# Refining a minibinder against a TetR-like C-terminal domain

The target is a tetracycline repressor-like C-terminal group 31 domain-containing protein from Microbacterium sp. 69-10. Its binding site is mostly helical, mixing small and hydrophobic side chains with charged ones, and includes the start of the chain.

Target sequence: MAGVAEWIARRELGDAGAPEITTRDEFVGALTRMIEVRSGPLAARTRARYALFLEADDDALRPLREQRTGMEAWVRSILARLGGDAAARNTTFLMAAGDGLLLHRLTVDPDAPIDDVVTRAIDAALQH

The starting minibinder has 89 residues and meets this site with its helices 2 and 3.

Starting sequence: LPFSISREELYRLFRRRREDFDDLARHVLHHQGPEKQRRLREFKDEAFALMEEFLDAPLEPGDDPEEIARRLEKFAKIAIRIFLRRARR

Co-folded model of the target and the binder:
Amino acid sequence: MAGVAEWIARRELGDAGAPEITTRDEFVGALTRMIEVRSGPLAARTRARYALFLEADDDALRPLREQRTGMEAWVRSILARLGGDAAARNTTFLMAAGDGLLLHRLTVDPDAPIDDVVTRAIDAALQH
Amino acid sequence: LPFSISREELYRLFRRRREDFDDLARHVLHHQGPEKQRRLREFKDEAFALMEEFLDAPLEPGDDPEEIARRLEKFAKIAIRIFLRRARR
């Protein structure tokens, strides 16, 4: 689990890598860049991921679900580091905000600003 | 040497399913307009890129390679189903 989450984060974030995030501003930058990539150069892959995820039953898409669980674990570990167990409880909120922004950029407005939404979502997650 | 499913065998299965899907796509798409062909090929290629991302991930303790293979087969079938449905529109 931890190895998969770290591998996914490195791949999505390039050389920055998941274990190196120790500040709020680093976390904002990492998530902002991930959303930029997934809704820009990799938009077709993100569209395919959502299409497959919505079509299949649970068993057939376990690999995609496991990637999501790994990303969720990575986010949870960073929230716990930055704001303790209280912040870690907000992991699902932050994941939902990211998915909503991706969907909006893929369907409504490919140029919608990312950084403000990510900043506000992370600040909301950390304020407990 | 004992028989088992290895990561290399999982990649062989993946490549075989990609080849089968590529053959199906050539058959289905040759009657389609060029924009629809481009969109459907894009979907096919990205679906297989997602499968490859999964295979590139490290195996964890408790992972069953035969279960992973079965899930890859189902994933490919779902991707083919979406592809064929979109081709019919």

All structures and outcomes here are a structural model's predictions, and none has been checked by experiment. Each candidate is built from the best design so far, called the reference, and compared with it. Substitutions are always in the binder, and the target's residues are labelled as such.

## Helix 2 and the surface around target R45

As a variant of the starting design, E46R+L50S is predicted to be a much weaker binder. In the reference, E46 forms a salt bridge with target R45, and L50 rests against target R45, A48 and R49. The candidate has no reliable pose. Charge repulsion and lost hydrophobic cover are both plausible causes.

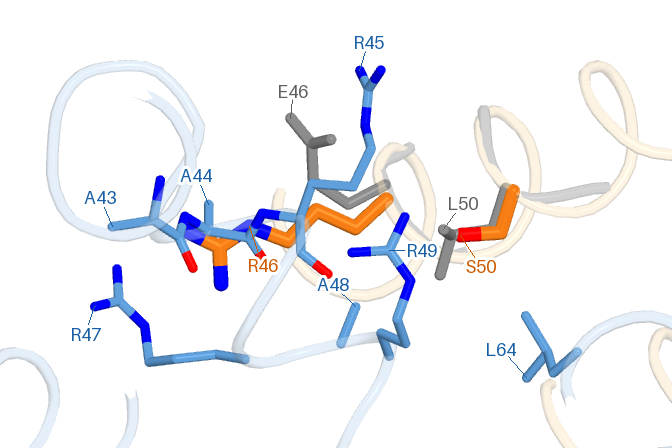
E46R+L50S laid onto the earlier design's pose near target R45, A48 and R49, with old side chains gray, new ones orange and target residues blue. Dashes in these pictures mark polar contacts in a single prediction; a bond that most other predictions lack is treated as absent in the text.

The binder is changed by F43I+F75Y, and a large impairment of binding is predicted. F43 touches target A48, while F75 on helix 3 lies against target L52, L61 and L64. The model cannot place this candidate with confidence. A hydroxyl may be unwelcome among those leucines, though the smaller side chain at 43 could also contribute.

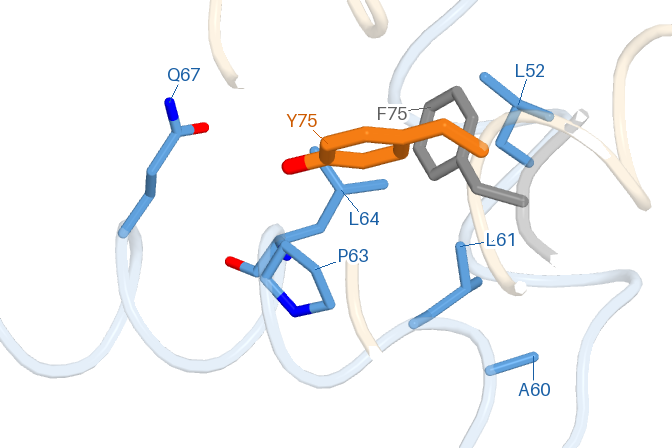
F75Y laid onto the earlier design's pose, near target L52, L61 and L64.

With A57F installed, the binder is expected to be about equivalent. Alanine only grazes target W7, whereas phenylalanine reaches target W7, I8 and Q67. The added contact brings no clear gain, so the reference stays.

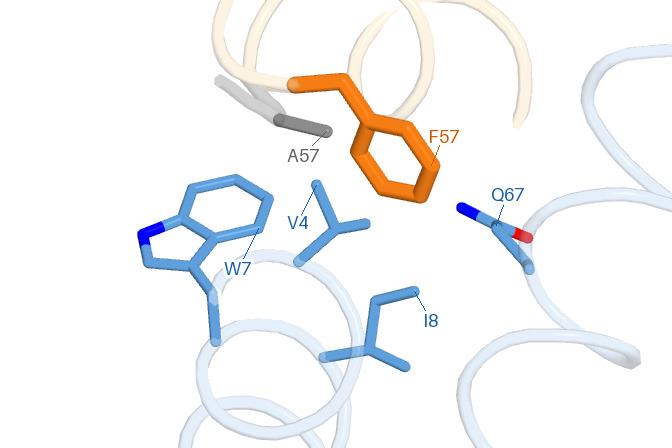
A57F with target V4, W7, I8 and Q67.

Compared with the reference, F43Y+D56R is computed to bind less well. Y43 only brushes target A48 and L52, loosening the contact that F43 made with the former. R56 touches target W7 as aspartate did. The visible loss is at 43, but the change of charge at 56 may matter too.

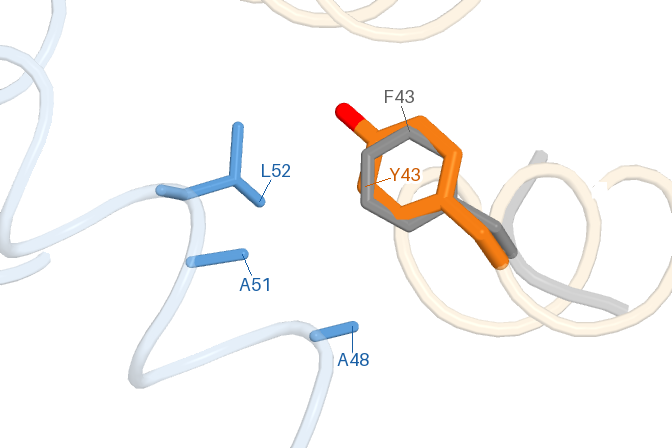
F43Y with target A48, A51 and L52.

The A49P candidate is a weaker binder in the model. Both side chains lie just at the edge of target R45, and binder E42 gains a salt bridge with target R47, so contacts do not explain the decline. Proline lacks a backbone hydrogen bond donor and probably strains helix 2.

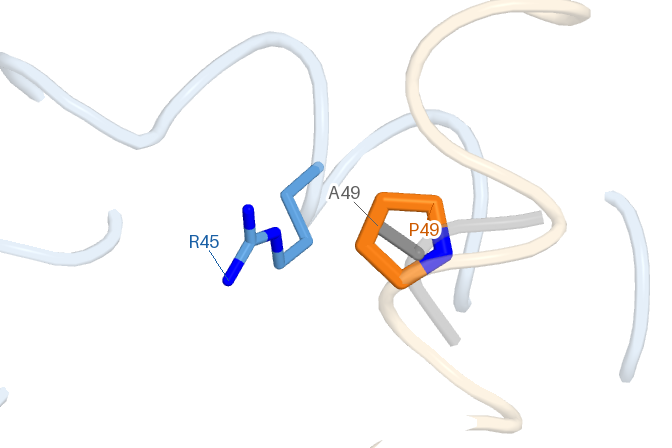
A49P beside target R45.

Substituting A47V+A49V has no net effect on predicted binding. V47 stays on the fringe of target L52, and V49 makes fuller contact with target R45. Slightly larger hydrophobic groups seem to be tolerated here without reward, and neither is kept.

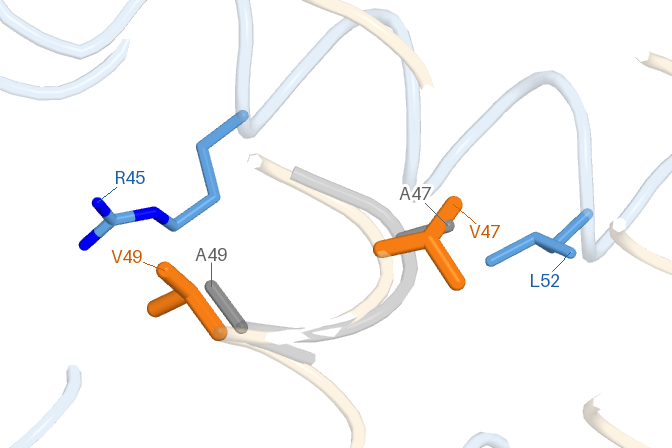
A47V+A49V with target R45 and L52.

With L50E+E53R in place, the binder is expected to be far inferior. The reference uses L50 for packing and E53 for salt bridges with target R45 and R49, and the candidate finds no dependable pose. It likely suffers from placing a charge in a packed position, from facing arginines with another arginine, or from both.

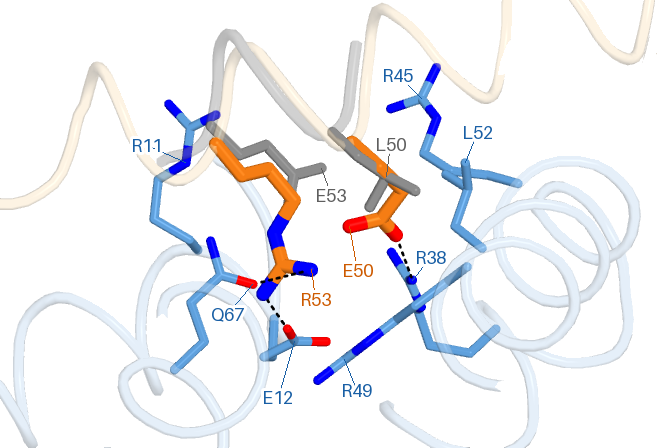
L50E+E53R with target residues including R45, R49 and L52.

## Helix 3 and the two ends of the helix 2 contact

Set against the reference, R85K comes out about level in predicted binding. R85 forms a salt bridge with target E55, while lysine holds no lasting contact. That bridge appears to contribute little, and the reference is unchanged.

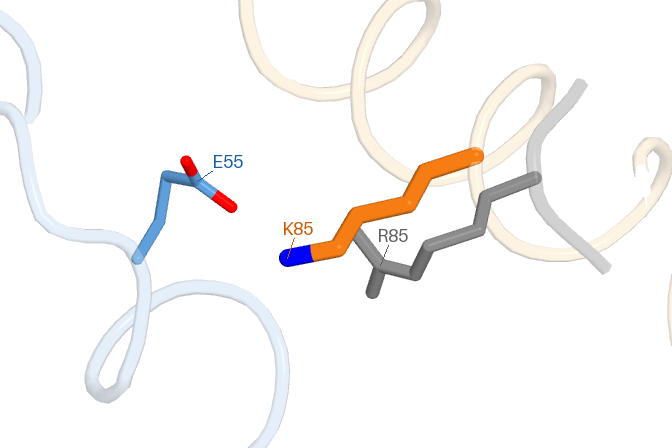
R85K near target E55.

The F75L+I78T variant is predicted to be a stronger binder and becomes the reference. L75 keeps contact with target L52 but leaves target L61 and L64. T78 trades target A60 for target L52 and E55 while still touching target A56. Binder R71 also gains a salt bridge with target D59. Two smaller side chains may let helix 3 settle more comfortably, although neither can be credited alone.

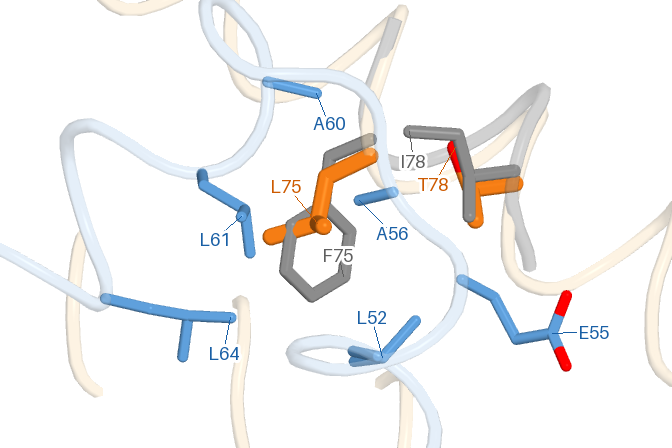
F75L+I78T with target L52, E55, A56, A60, L61 and L64.

The next change is E46L+A79T, and predicted binding falls steeply. Leucine cannot reproduce the E46 salt bridge with target R45, and threonine adds bulk where A79 skims target L52. No trustworthy pose emerges. The lost charge pair is a reasonable suspect, but T79 is not cleared.

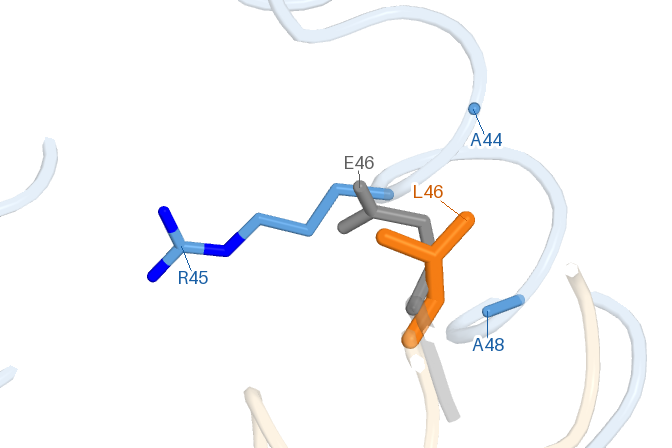
E46L with target A44, R45 and A48.

With R71D installed, the binder is expected to be superior, and this substitution is carried forward. R71 paired with target D59 but sat close to the like charge of target R62. Aspartate forms a salt bridge with that arginine and still touches target P63. Binder E67 also pairs with target R62, and L75 reaches target L64, while binder R70 loses its bridge to target D59. Turning repulsion into attraction is the likely benefit of this single substitution.

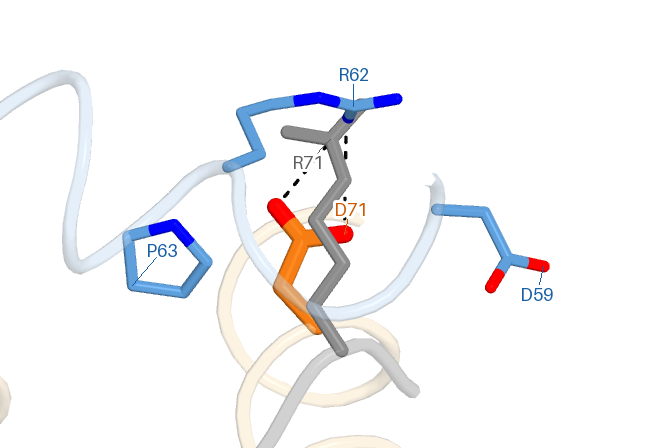
R71D with target D59, R62 and P63.

Relative to this reference, A57F+E60A is computed to bind about equally well and is not adopted. F57 adds target V4 to the contact with target W7. Binder A60 gives up the glutamate's packing and hydrogen bonds to the backbone of target M1 and V4. The gain and loss may cancel, or both may be small.

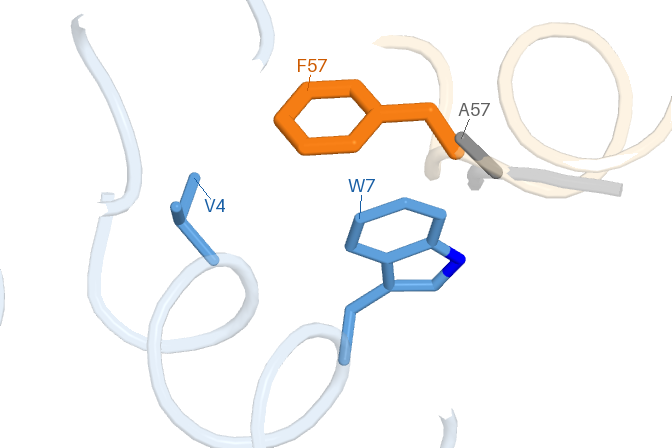
A57F with target V4 and W7.

The E46D+R85H candidate is a much weaker binder in the model. D46 still touches target A44 and R45 but loses the salt bridge, and H85 loses the bridge to target E55. Since R85K shed the latter bridge without clear cost, suspicion falls mainly on position 46, where aspartate may be too short.

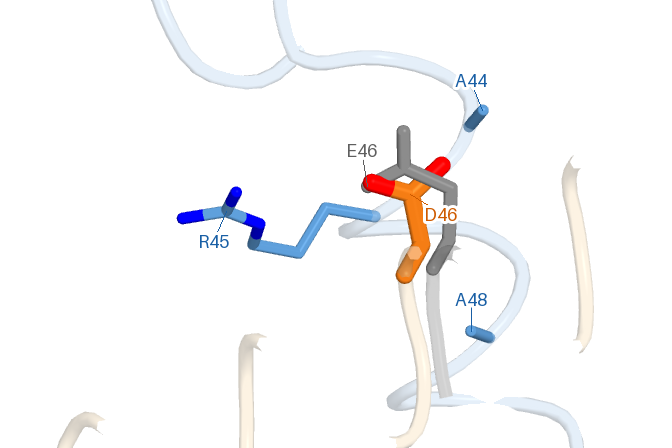
E46D with target A44, R45 and A48.

## The central hydrophobic patch and its periphery

The binder is changed by L50I+P61R, which enhances predicted binding and gives a new reference. L50 touched target R45 and R49, and isoleucine extends this to target A48 and L52. R61 reaches target L13, where proline had no stable partner. Binder E53 gains a hydrogen bond to target Q67 but loses its bridge to target R45, and binder D56 loses one to target R11. Fuller packing at 50 is a plausible cause, though R61 may share the credit.

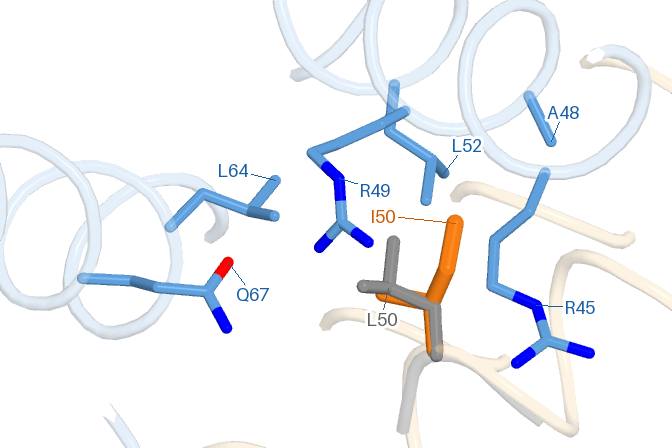
L50I with target residues including R45, A48, R49 and L52.

With G33S in place, the binder is expected to be equivalent, and the reference stands. Neither side chain at this loop position engages the target. Salt bridges from binder R81 to target D57 and from binder R86 to target E55 disappear without evident penalty.

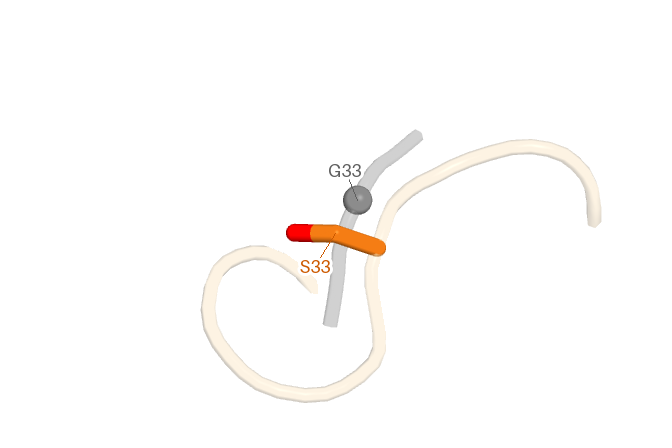
G33S, with no target residue close enough to be drawn.

Against the reference, A47Q+K74M is computed to bind far less well. Q47 adds a hydrogen bond to the backbone of target A48 and touches target L52. M74 keeps lysine's contact with target A60 but not with target D59. These contacts do not readily explain so large a drop, though glutamine may crowd a space that accepted alanine and valine.

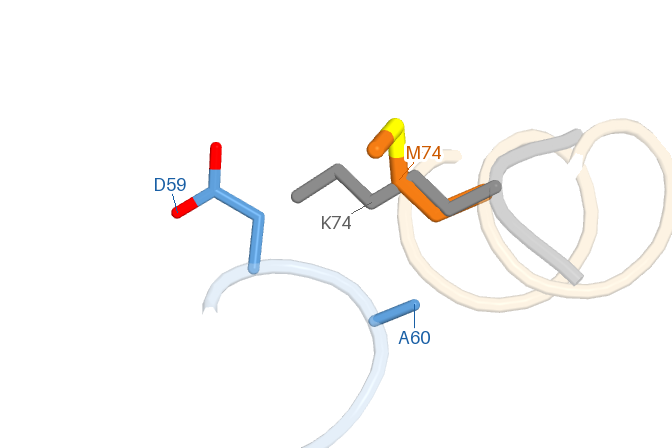
K74M with target D59 and A60.

The I50Y variant is predicted to be an equally effective binder and is not retained. Tyrosine keeps target R45, R49 and L52, loses target A48, and forms a hydrogen bond with target Q67. Binder E53 gives up target Q67 and R49, pairing with target R38 and R45 instead. Position 50 seems able to take a larger, mostly hydrophobic side chain.

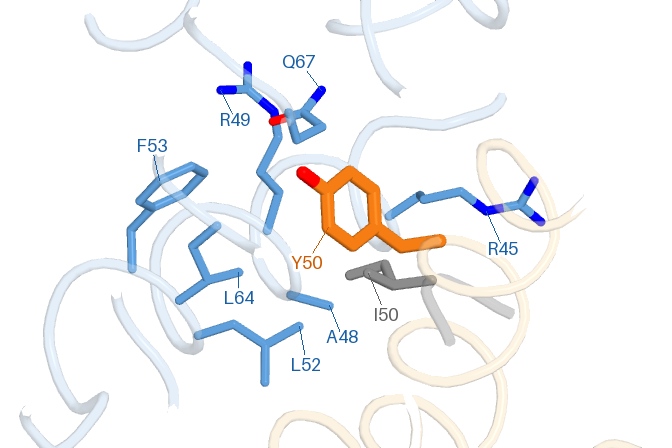
I50Y with target residues including R45, R49, L52 and Q67.

Substituting A57F+K74A improves predicted binding, and the candidate becomes the reference. A57 had no persistent contact in the preceding reference, whereas F57 lies against target M1, G3, V4 and W7. A74 touches target D59 and A60 just as lysine did. Binder E52 gains a salt bridge with target R11, and binder E60 a hydrogen bond with target W7. Because A57F gave no clear gain earlier, the benefit may come from K74A, the pairing or the changed background.

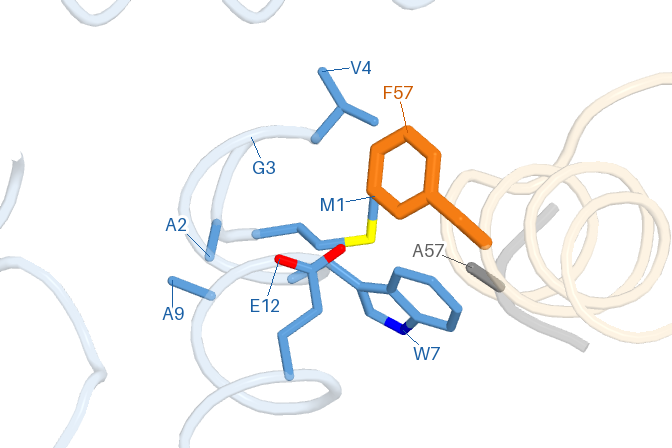
A57F with target residues including M1, G3, V4 and W7.

With E46F+E60F installed, the binder is expected to be far inferior, so the reference stays. F46 still rests on target A44 and R45 but cannot form the salt bridge. F60 exchanges the hydrogen bond with target W7 for contact with target P63 and E66. Position 60 lost its glutamate earlier without net harm, which points toward 46, although the bulk of F60 may also count.

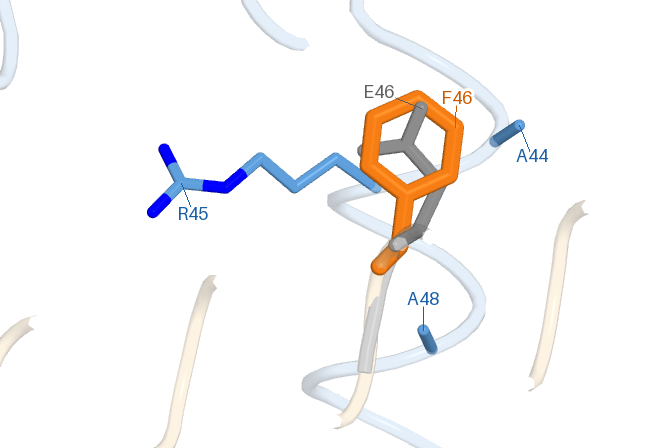
E46F with target A44, R45 and A48.

## The whole interface

The best design carries L50I, A57F, P61R, R71D, K74A, F75L and I78T. It is predicted to bind far better than the starting design, and its modelled interface is confident.

Final sequence: LPFSISREELYRLFRRRREDFDDLARHVLHHQGPEKQRRLREFKDEAFAIMEEFLDFPLERGDDPEEIARDLEALAKTAIRIFLRRARR

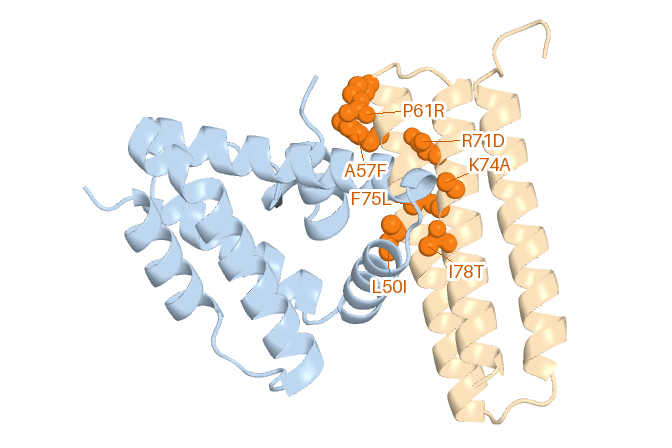
The final complex, with the target pale blue, the binder pale orange and side chains that differ from the start shown as orange spheres.

On helix 2, the predictions favor glutamate at 46, opposite target R45. Every candidate that replaces it fares far worse, though each also carries a second substitution. They favor a substantial hydrophobic side chain at 50, such as isoleucine, covering target R45, A48, R49 and L52. Around this center, binder F43 meets target A48, binder E53 pairs with target R49, and binder F54 rests on target P63 and L64. Phenylalanine at 57 covers target V4 and W7, but helps only in combination, if at all.

On helix 3, the clearest preference is for aspartate at 71, facing target R62. The favored design also has compact side chains nearby, with alanine at 74, leucine at 75 and threonine at 78, while binder I82 covers target A51, L52 and E55. The salt bridge from position 85 appears optional.

The predictions argue against proline at 49 and against positive charges facing the target's arginines. Less certainly, since the evidence comes from paired substitutions, they disfavor serine or glutamate at 50, replacing F43, tyrosine at 75, and glutamine at 47 together with methionine at 74. Across the site, they favor matched charges and a comfortable fit over simply adding contacts.